# Side-chain recognition between a nanobody and a Streptomyces carrier domain

A lone lysine stood among glutamates and small hydrophobic side chains on a mostly helical face of the target, a carrier domain-containing protein from Streptomyces. Variants of a nanobody (VHH) were compared at this site.

Target: MSMTYELIVGVLVEKFSVPPNRITPEAVLGDLDLDSLARLEFAETLRESLGAELADDEVVPSTTLAALAVLAEERTA

Starting nanobody: QLQLVESGGGLVQPGGSLRLSCEASGFTFSLLAMYWYRQAPGKQRELVAFIWPDGTAHYADSVKGRFTISRDNAKNTVYLQMNSLRPEDTAIYYCAKLPFVGDSLYMYWGKGTPVTVSS

Co-folded model of the target and the binder:
Amino acid sequence: MSMTYELIVGVLVEKFSVPPNRITPEAVLGDLDLDSLARLEFAETLRESLGAELADDEVVPSTTLAALAVLAEERTA
Amino acid sequence: QLQLVESGGGLVQPGGSLRLSCEASGFTFSLLAMYWYRQAPGKQRELVAFIWPDGTAHYADSVKGRFTISRDNAKNTVYLQMNSLRPEDTAIYYCAKLPFVGDSLYMYWGKGTPVTVSS
Repeated sequence: MSMTYELIVGVLVEKFSVPPNRITPEAVLGDLDLDSLARLEFAETLRESLGAELADDEVVPSTTLAALAVLAEERTA
Repeated sequence: QLQLVESGGGLVQPGGSLRLSCEASGFTFSLLAMYWYRQAPGKQRELVAFIWPDGTAHYADSVKGRFTISRDNAKNTVYLQMNSLRPEDTAIYYCAKLPFVGDSLYMYWGKGTPVTVSS
């Protein structure tokens, strides 16, 4: 998997305590037990760590982690 | 209190090598991934490499095959070995880690160590 995807995994594990066995490229954000505040914090952490201009409507419960990595790469200047 | 202190930067000719070090304190270093970023003049910072606690490493395409990230958990230190340096590698290099739950929303950055690749 890409460096971007692996960084997303790192954020989920280290900041949000998501169990690693719940994290796959096909997992959707809505299945990771993040409440609405946590999802906003997740999006902001990704913006800072990746330098990616992700919109709030691109980081929603139906977004898969693989799609998020692709979006983040596309939003990096 | 949490600290990240980079060292090892300097002036080097193209094709040369440098080894950066980052000493960490104030957190359980051996359990967390560690990151190297760089910021060239007039550009946004970019992720260069990072390394998991078990030593698994990931690299940006621009440095793959030339840079090696490593860690020494006994010394709370992460390293970046930079070989075959090019002028476009000129930047301030930053050690970083992800924020803790309940800490802040933003990456924690070291002070930076400048690297200049020039004849």

All structures and binding outcomes here came from computed predictions of the interface, and none was checked by experiment. Each candidate was made from the best design so far, called the reference, which changed only where stated. Numbering is sequential along each chain, and residues belong to the nanobody unless marked as the target's.

1. The swaps F50→A/M107→S, in CDR2 and CDR3, reduced predicted binding. F50 had rested on target M3, E6 and L7, while M107 had lain against target E48 and S49. The candidate had no reliable pose. Both smaller side chains probably left surface uncovered, although their effects could not be separated.

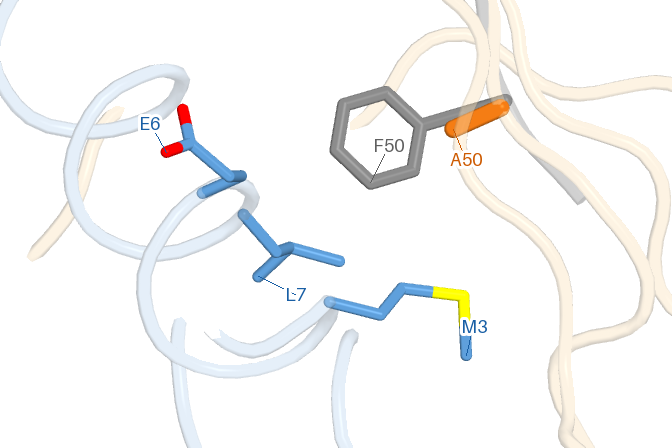
F50→A is overlaid on the earlier pose beside target M3, E6 and L7, with the old side chain gray, the new one orange and target residues blue. Each close-up shows one of several predicted models, with close polar atoms joined by dashes; the text follows the consensus of the predictions, so the two can differ.

2. With P99→Q/V101→D in CDR3, predicted affinity fell. Both original residues had packed against the lysine, target K15, and their polar replacements could not be placed with confidence. A nearby lysine did not make aspartate an advantage in this pair, perhaps because the surrounding surface was acidic.

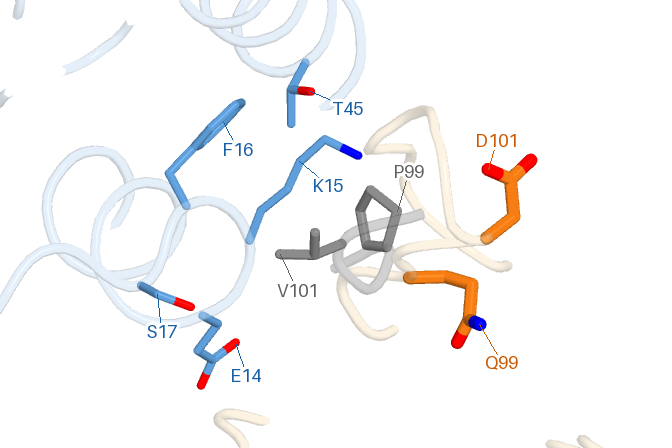
P99→Q/V101→D is overlaid on the earlier pose near target E14, K15, S17 and T45.

3. L98→D in CDR3 gave a poorer predicted binder. The leucine had covered target G10, V11 and E14, whereas the aspartate candidate found no settled position. A carboxylate there would probably have shed water only to meet nonpolar surface and another negative charge.

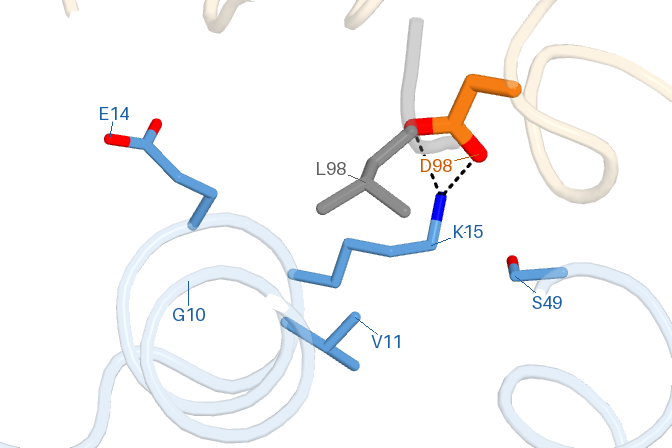
L98→D is shown with target G10, V11 and E14.

4. L32→Y in CDR1 greatly improved predicted binding, and this candidate became the reference. Like leucine, tyrosine packed on target E14, possibly covering it better with its broad ring. Elsewhere, V101 gained a backbone-to-backbone hydrogen bond with target E14 and contact with target S17. W109 came to rest on target E48, although M107 lost its backbone bond to that glutamate.

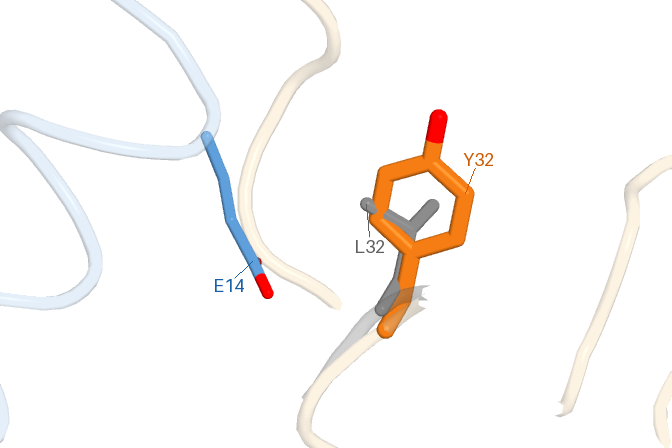
L32→Y is shown beside target E14.

5. After W52→N/F100→Y, in CDR2 and CDR3, predicted affinity fell sharply. W52 had lain across target V9 and G10, while F100 had only grazed target E14 and K15. No dependable pose emerged. Glycine leaves a flat patch on a helix that suits a large ring, making the lost tryptophan the likelier cause.

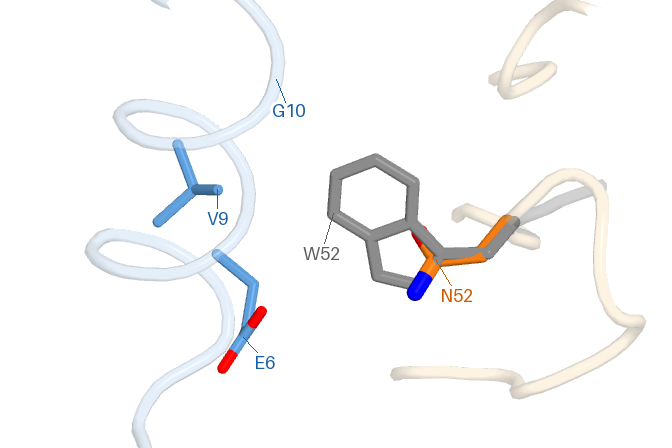
W52→N is overlaid on the earlier pose near target E6, V9 and G10.

6. The CDR3 pair V101→S/D103→S reduced predicted binding. S101 kept the backbone bond to target E14 and replaced valine's packing with hydrogen bonds to target S17 and the backbone of target K15. S103 formed a backbone bond to target K15, which D103 had scarcely reached. The added bonds brought no net benefit, and the contacts did not clearly show why.

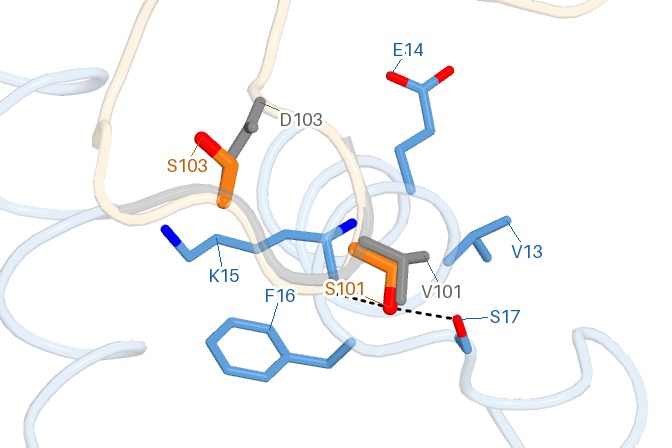
V101→S/D103→S is shown with target E14, K15 and S17.

7. Y32→F, which removed a hydroxyl from CDR1, made a poorer predicted binder. The ring still met target E14, but P99 lost contact with target T45, and V101 lost both its bond to target E14 and its packing on target S17. The hydroxyl may have helped position CDR3 indirectly.

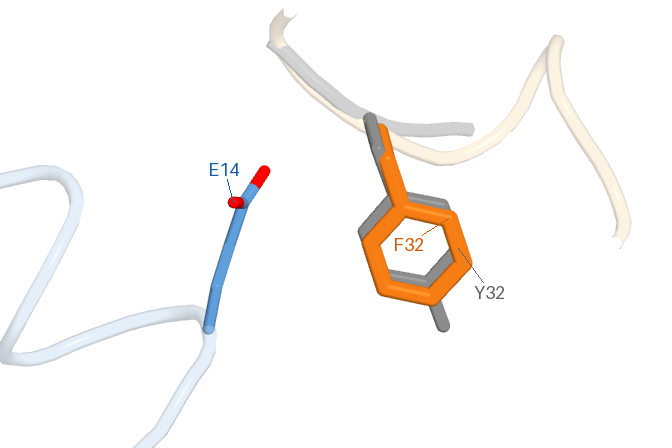
Y32→F is shown beside target E14.

8. With W52→Y/D103→E, in CDR2 and CDR3, predicted binding was greatly reduced. W52 had covered target V9 and G10, D103 had been at the fringe of target K15, and the new complex was uncertain. Tyrosine may have been too small to replace the indole, though the second swap could have contributed.

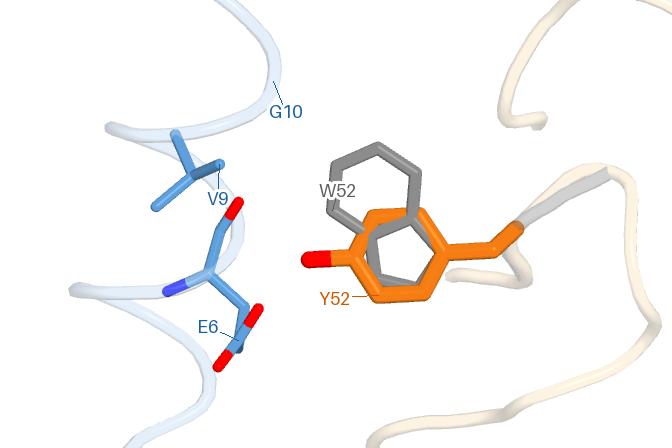
W52→Y is overlaid on the earlier pose near target E6, V9 and G10.

9. F100→S/Y106→R in CDR3 improved predicted binding, and both swaps entered the reference. F100 had hardly met the target, whereas S100 made a backbone hydrogen bond to target K15, as did D103. Y106 had contacted target E44, T45 and E48; R106 packed only on the last, but its charge plausibly suited that acidic helix. L105 traded its bond to target K15 for packing on target E41 and E44, and V101 lost its packing. Neither swap could be credited alone.

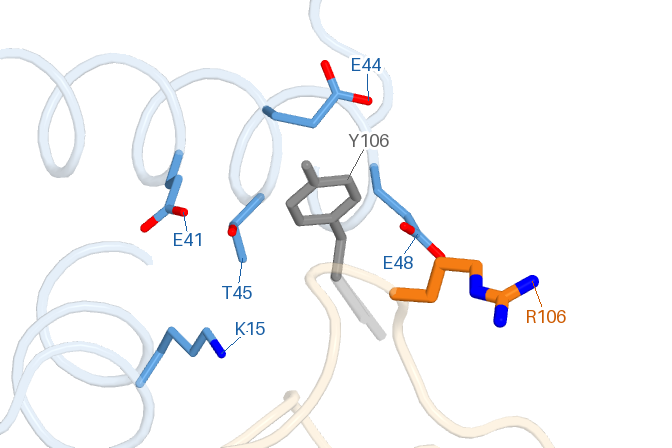
Y106→R is shown with target E41, E44, T45 and E48.

10. Two arginines in CDR3, L98→R/P99→R, gave a much poorer predicted binder. L98 had fitted against target L7, G10 and V11, and P99 against target K15 and T45. No convincing pose remained. Despite the target's overall acidity, these positions faced nonpolar surface and a lysine, both probably unsuited to arginine.

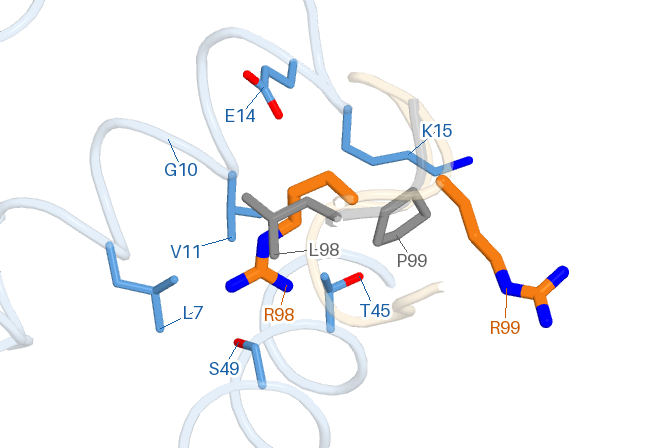
L98→R/P99→R is overlaid on the earlier pose near target L7, G10, V11, K15 and T45.

11. Y32→L/L98→R, in CDR1 and CDR3, caused a steep fall in predicted affinity. The pair removed the ring on target E14 and put a charge opposite target L7, G10 and V11, leaving the pose unresolved. Leucine had already ranked below tyrosine at position 32, so both swaps may have cost something.

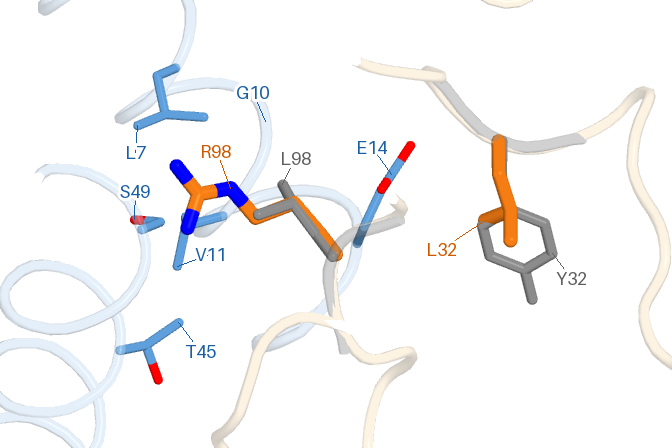
Y32→L/L98→R is overlaid on the earlier pose near target L7, G10, V11 and E14.

12. For A33→V/P99→K, in CDR1 and CDR3, predicted binding was strongly reduced. The backbone of A33 had bonded to target E14, and P99 had touched target K15 and T45. New contacts could not be assigned, but valine may have crowded the bond, and lysine may have been repelled by target K15.

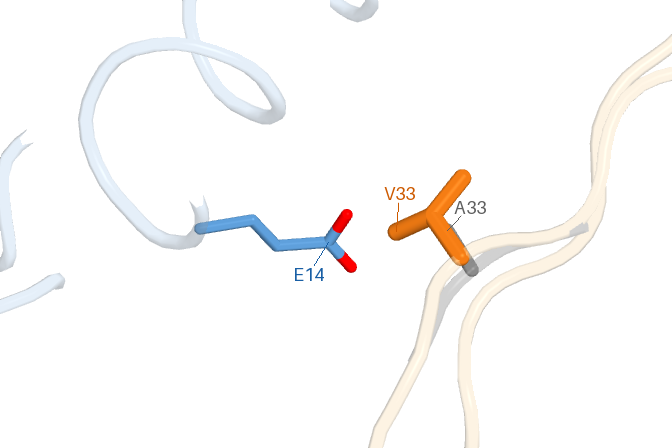
A33→V is overlaid on the earlier pose beside target E14.

13. The single CDR3 swap S104→Q lowered predicted affinity. Glutamine kept the backbone bond to target K15, but S100 lost its own, and P99 left target T45. V101 gained contact with target S17, and W109 a hydrogen bond to target E48. The longer side chain seemed to act through the shape of the loop.

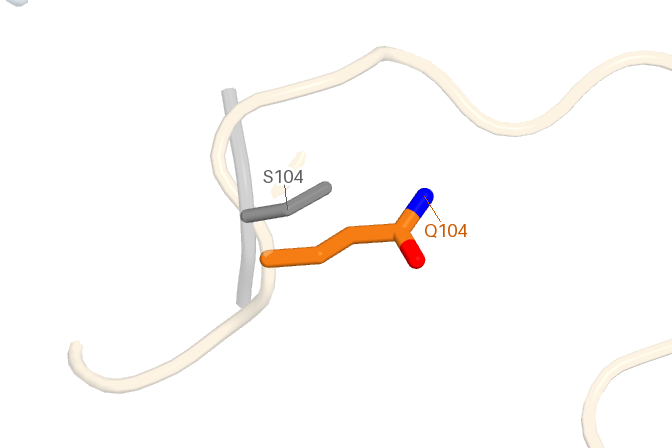
S104→Q is shown with no target residue near enough to draw.

14. The candidate with P99→N/G102→A in CDR3 was a far poorer predicted binder. P99 had packed on target K15 and T45, while G102 had merely brushed that lysine. The new pose was unreliable. Proline restricts a backbone and glycine permits unusual turns, so either swap could have distorted the loop.

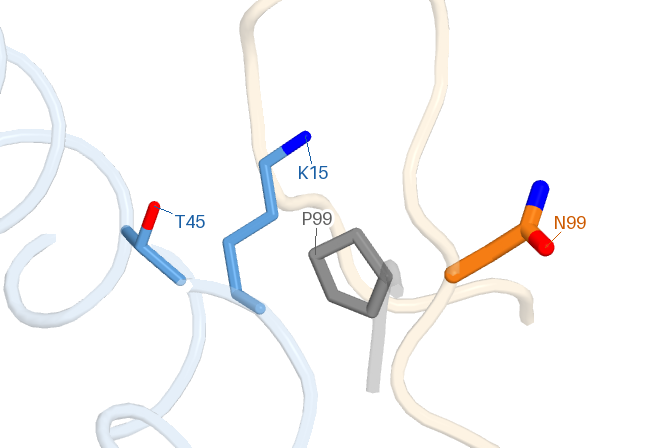
P99→N is overlaid on the earlier pose near target K15 and T45.

15. L105→S/M107→Y, late in CDR3, greatly reduced predicted binding. L105 had lain on target E41 and E44, and M107 on target E48 and S49, with its backbone again bonded to target E48. No clear arrangement replaced these contacts. Serine may have been too short, or tyrosine too bulky and rigid.

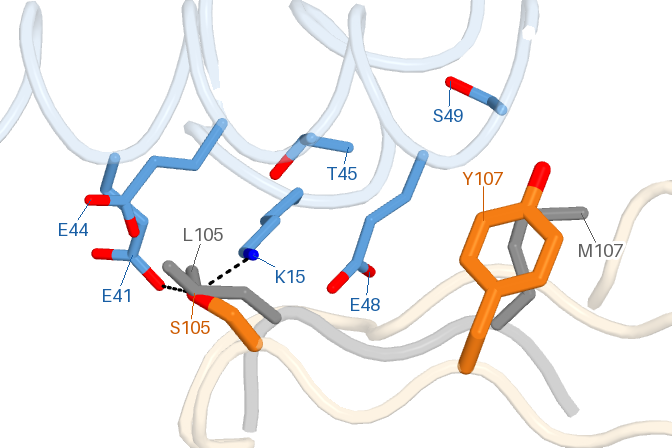
L105→S/M107→Y is shown with target E41, E44, E48 and S49.

16. With L98→Y/G102→A in CDR3, predicted affinity fell a long way. Leucine's contacts with target L7, G10 and V11 gave way to an uncertain pose. The ring may not have fitted that space, although G102→A, never tested alone, could also have been responsible.

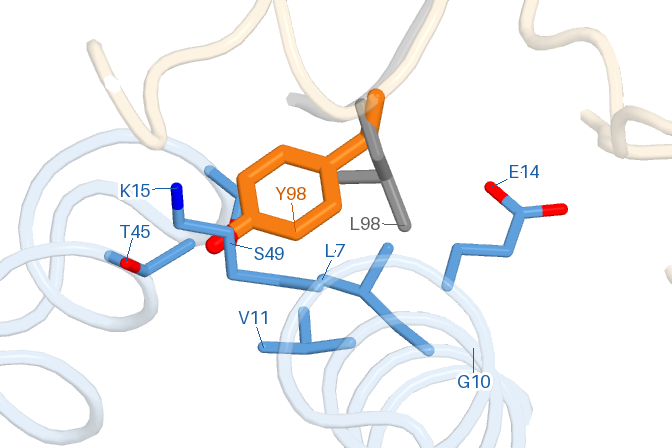
L98→Y is overlaid on the earlier pose near target L7, G10 and V11.

17. Y32→R/Y35→R in CDR1 produced a much poorer predicted binder. The tyrosines had rested on target E14 and L7, respectively, and the arginines could not be reliably located. Any attraction to the glutamate was apparently outweighed by lost ring packing or by charge beside the target's leucine.

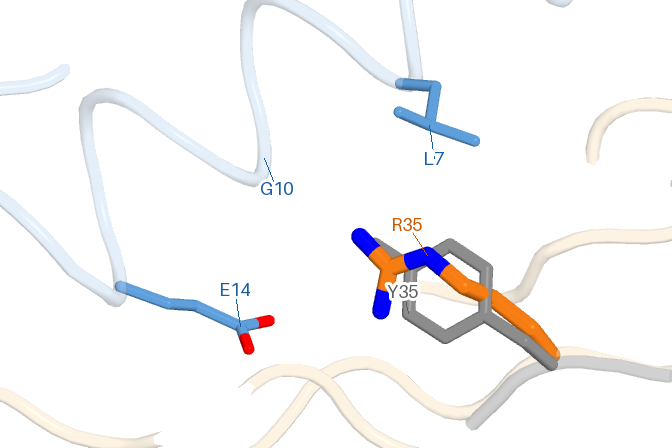
Y35→R is shown with target L7, G10 and E14.

18. W52→K/R106→D, in CDR2 and CDR3, sharply reduced predicted binding. The nanobody took a different pose. Where W52 had covered target V9 and G10, K52 only skimmed target E44 and D56, and D106 held no steady contact in place of arginine's with target E48. Lost packing and charge repulsion were both plausible causes.

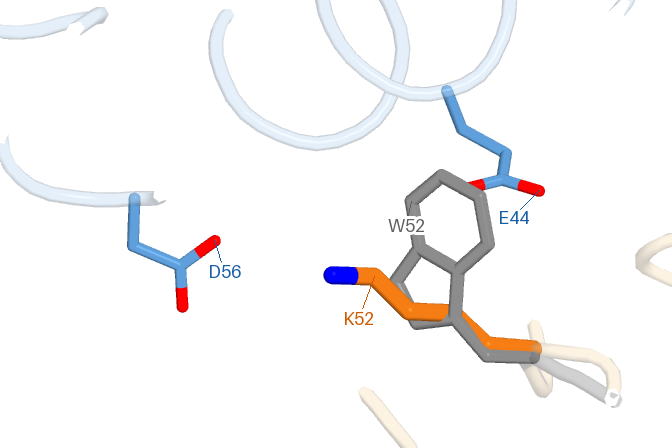
W52→K is shown near target E44 and D56, with the earlier binder overlaid on this candidate's pose.

19. With L31→N/V101→S, in CDR1 and CDR3, predicted affinity rose, and the candidate became the reference. Position 31 stayed at the margin of target E14, and S101 kept valine's backbone bond to that residue. W109 gained a hydrogen bond to target E48, while P99 lost contact with target T45. These small shifts did not explain the gain. V101→S had also appeared in candidate 6, so its value may have depended on its partner or the loop around it.

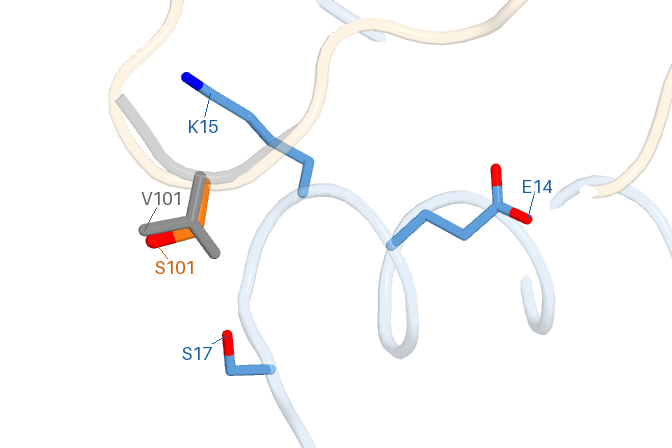
V101→S is shown with target E14, K15 and S17.

Candidate 19 ranked highest overall and was a far better predicted binder than the start, from which it differed by L31→N/L32→Y/F100→S/V101→S/Y106→R.

Final nanobody: QLQLVESGGGLVQPGGSLRLSCEASGFTFSNYAMYWYRQAPGKQRELVAFIWPDGTAHYADSVKGRFTISRDNAKNTVYLQMNSLRPEDTAIYYCAKLPSSGDSLRMYWGKGTPVTVSS

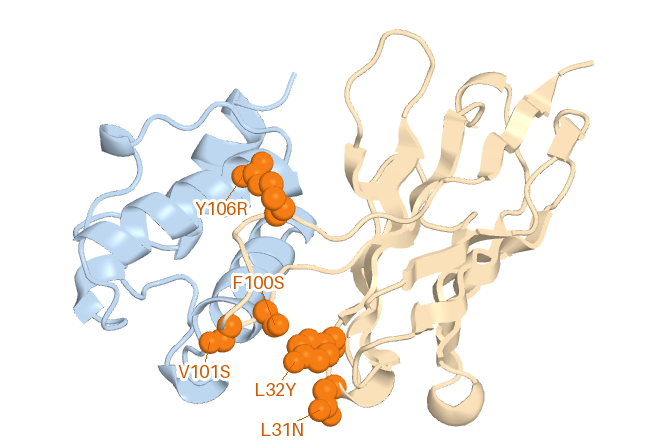
The whole final complex is shown with the target pale blue, the nanobody pale orange and the side chains that differ from the start as orange spheres.

The predictions favored aromatic and nonpolar cover for the target's first helix: Y35, L47, F50 and H58 around target M3, E6 and L7, tryptophan at 52 over target V9 and G10, and leucine at 98 against target L7, G10 and V11. Target E14 was best served by tyrosine at 32, the only gain isolated by a single swap, alongside backbone bonds from A33 and S101.

Around target K15, the favored loop combined packing by P99 with backbone bonds from S100, D103 and S104, and kept G102. On the acidic helix, the final model had R106 in salt bridges with target E44 and E48, flanked by packing from L105 and M107. Framework residues W109 and Y37 added hydrogen bonds to target E48 and the backbone of target S49, respectively.

The predictions disfavored aspartate at 98, leucine or phenylalanine at 32, and glutamine at 104. Paired swaps also argued, less directly, against replacing F50, W52, P99 or M107, and against arginine at 35 or 98. Positive charge appeared best placed facing the cluster of target glutamates, away from the nonpolar patch and the lysine.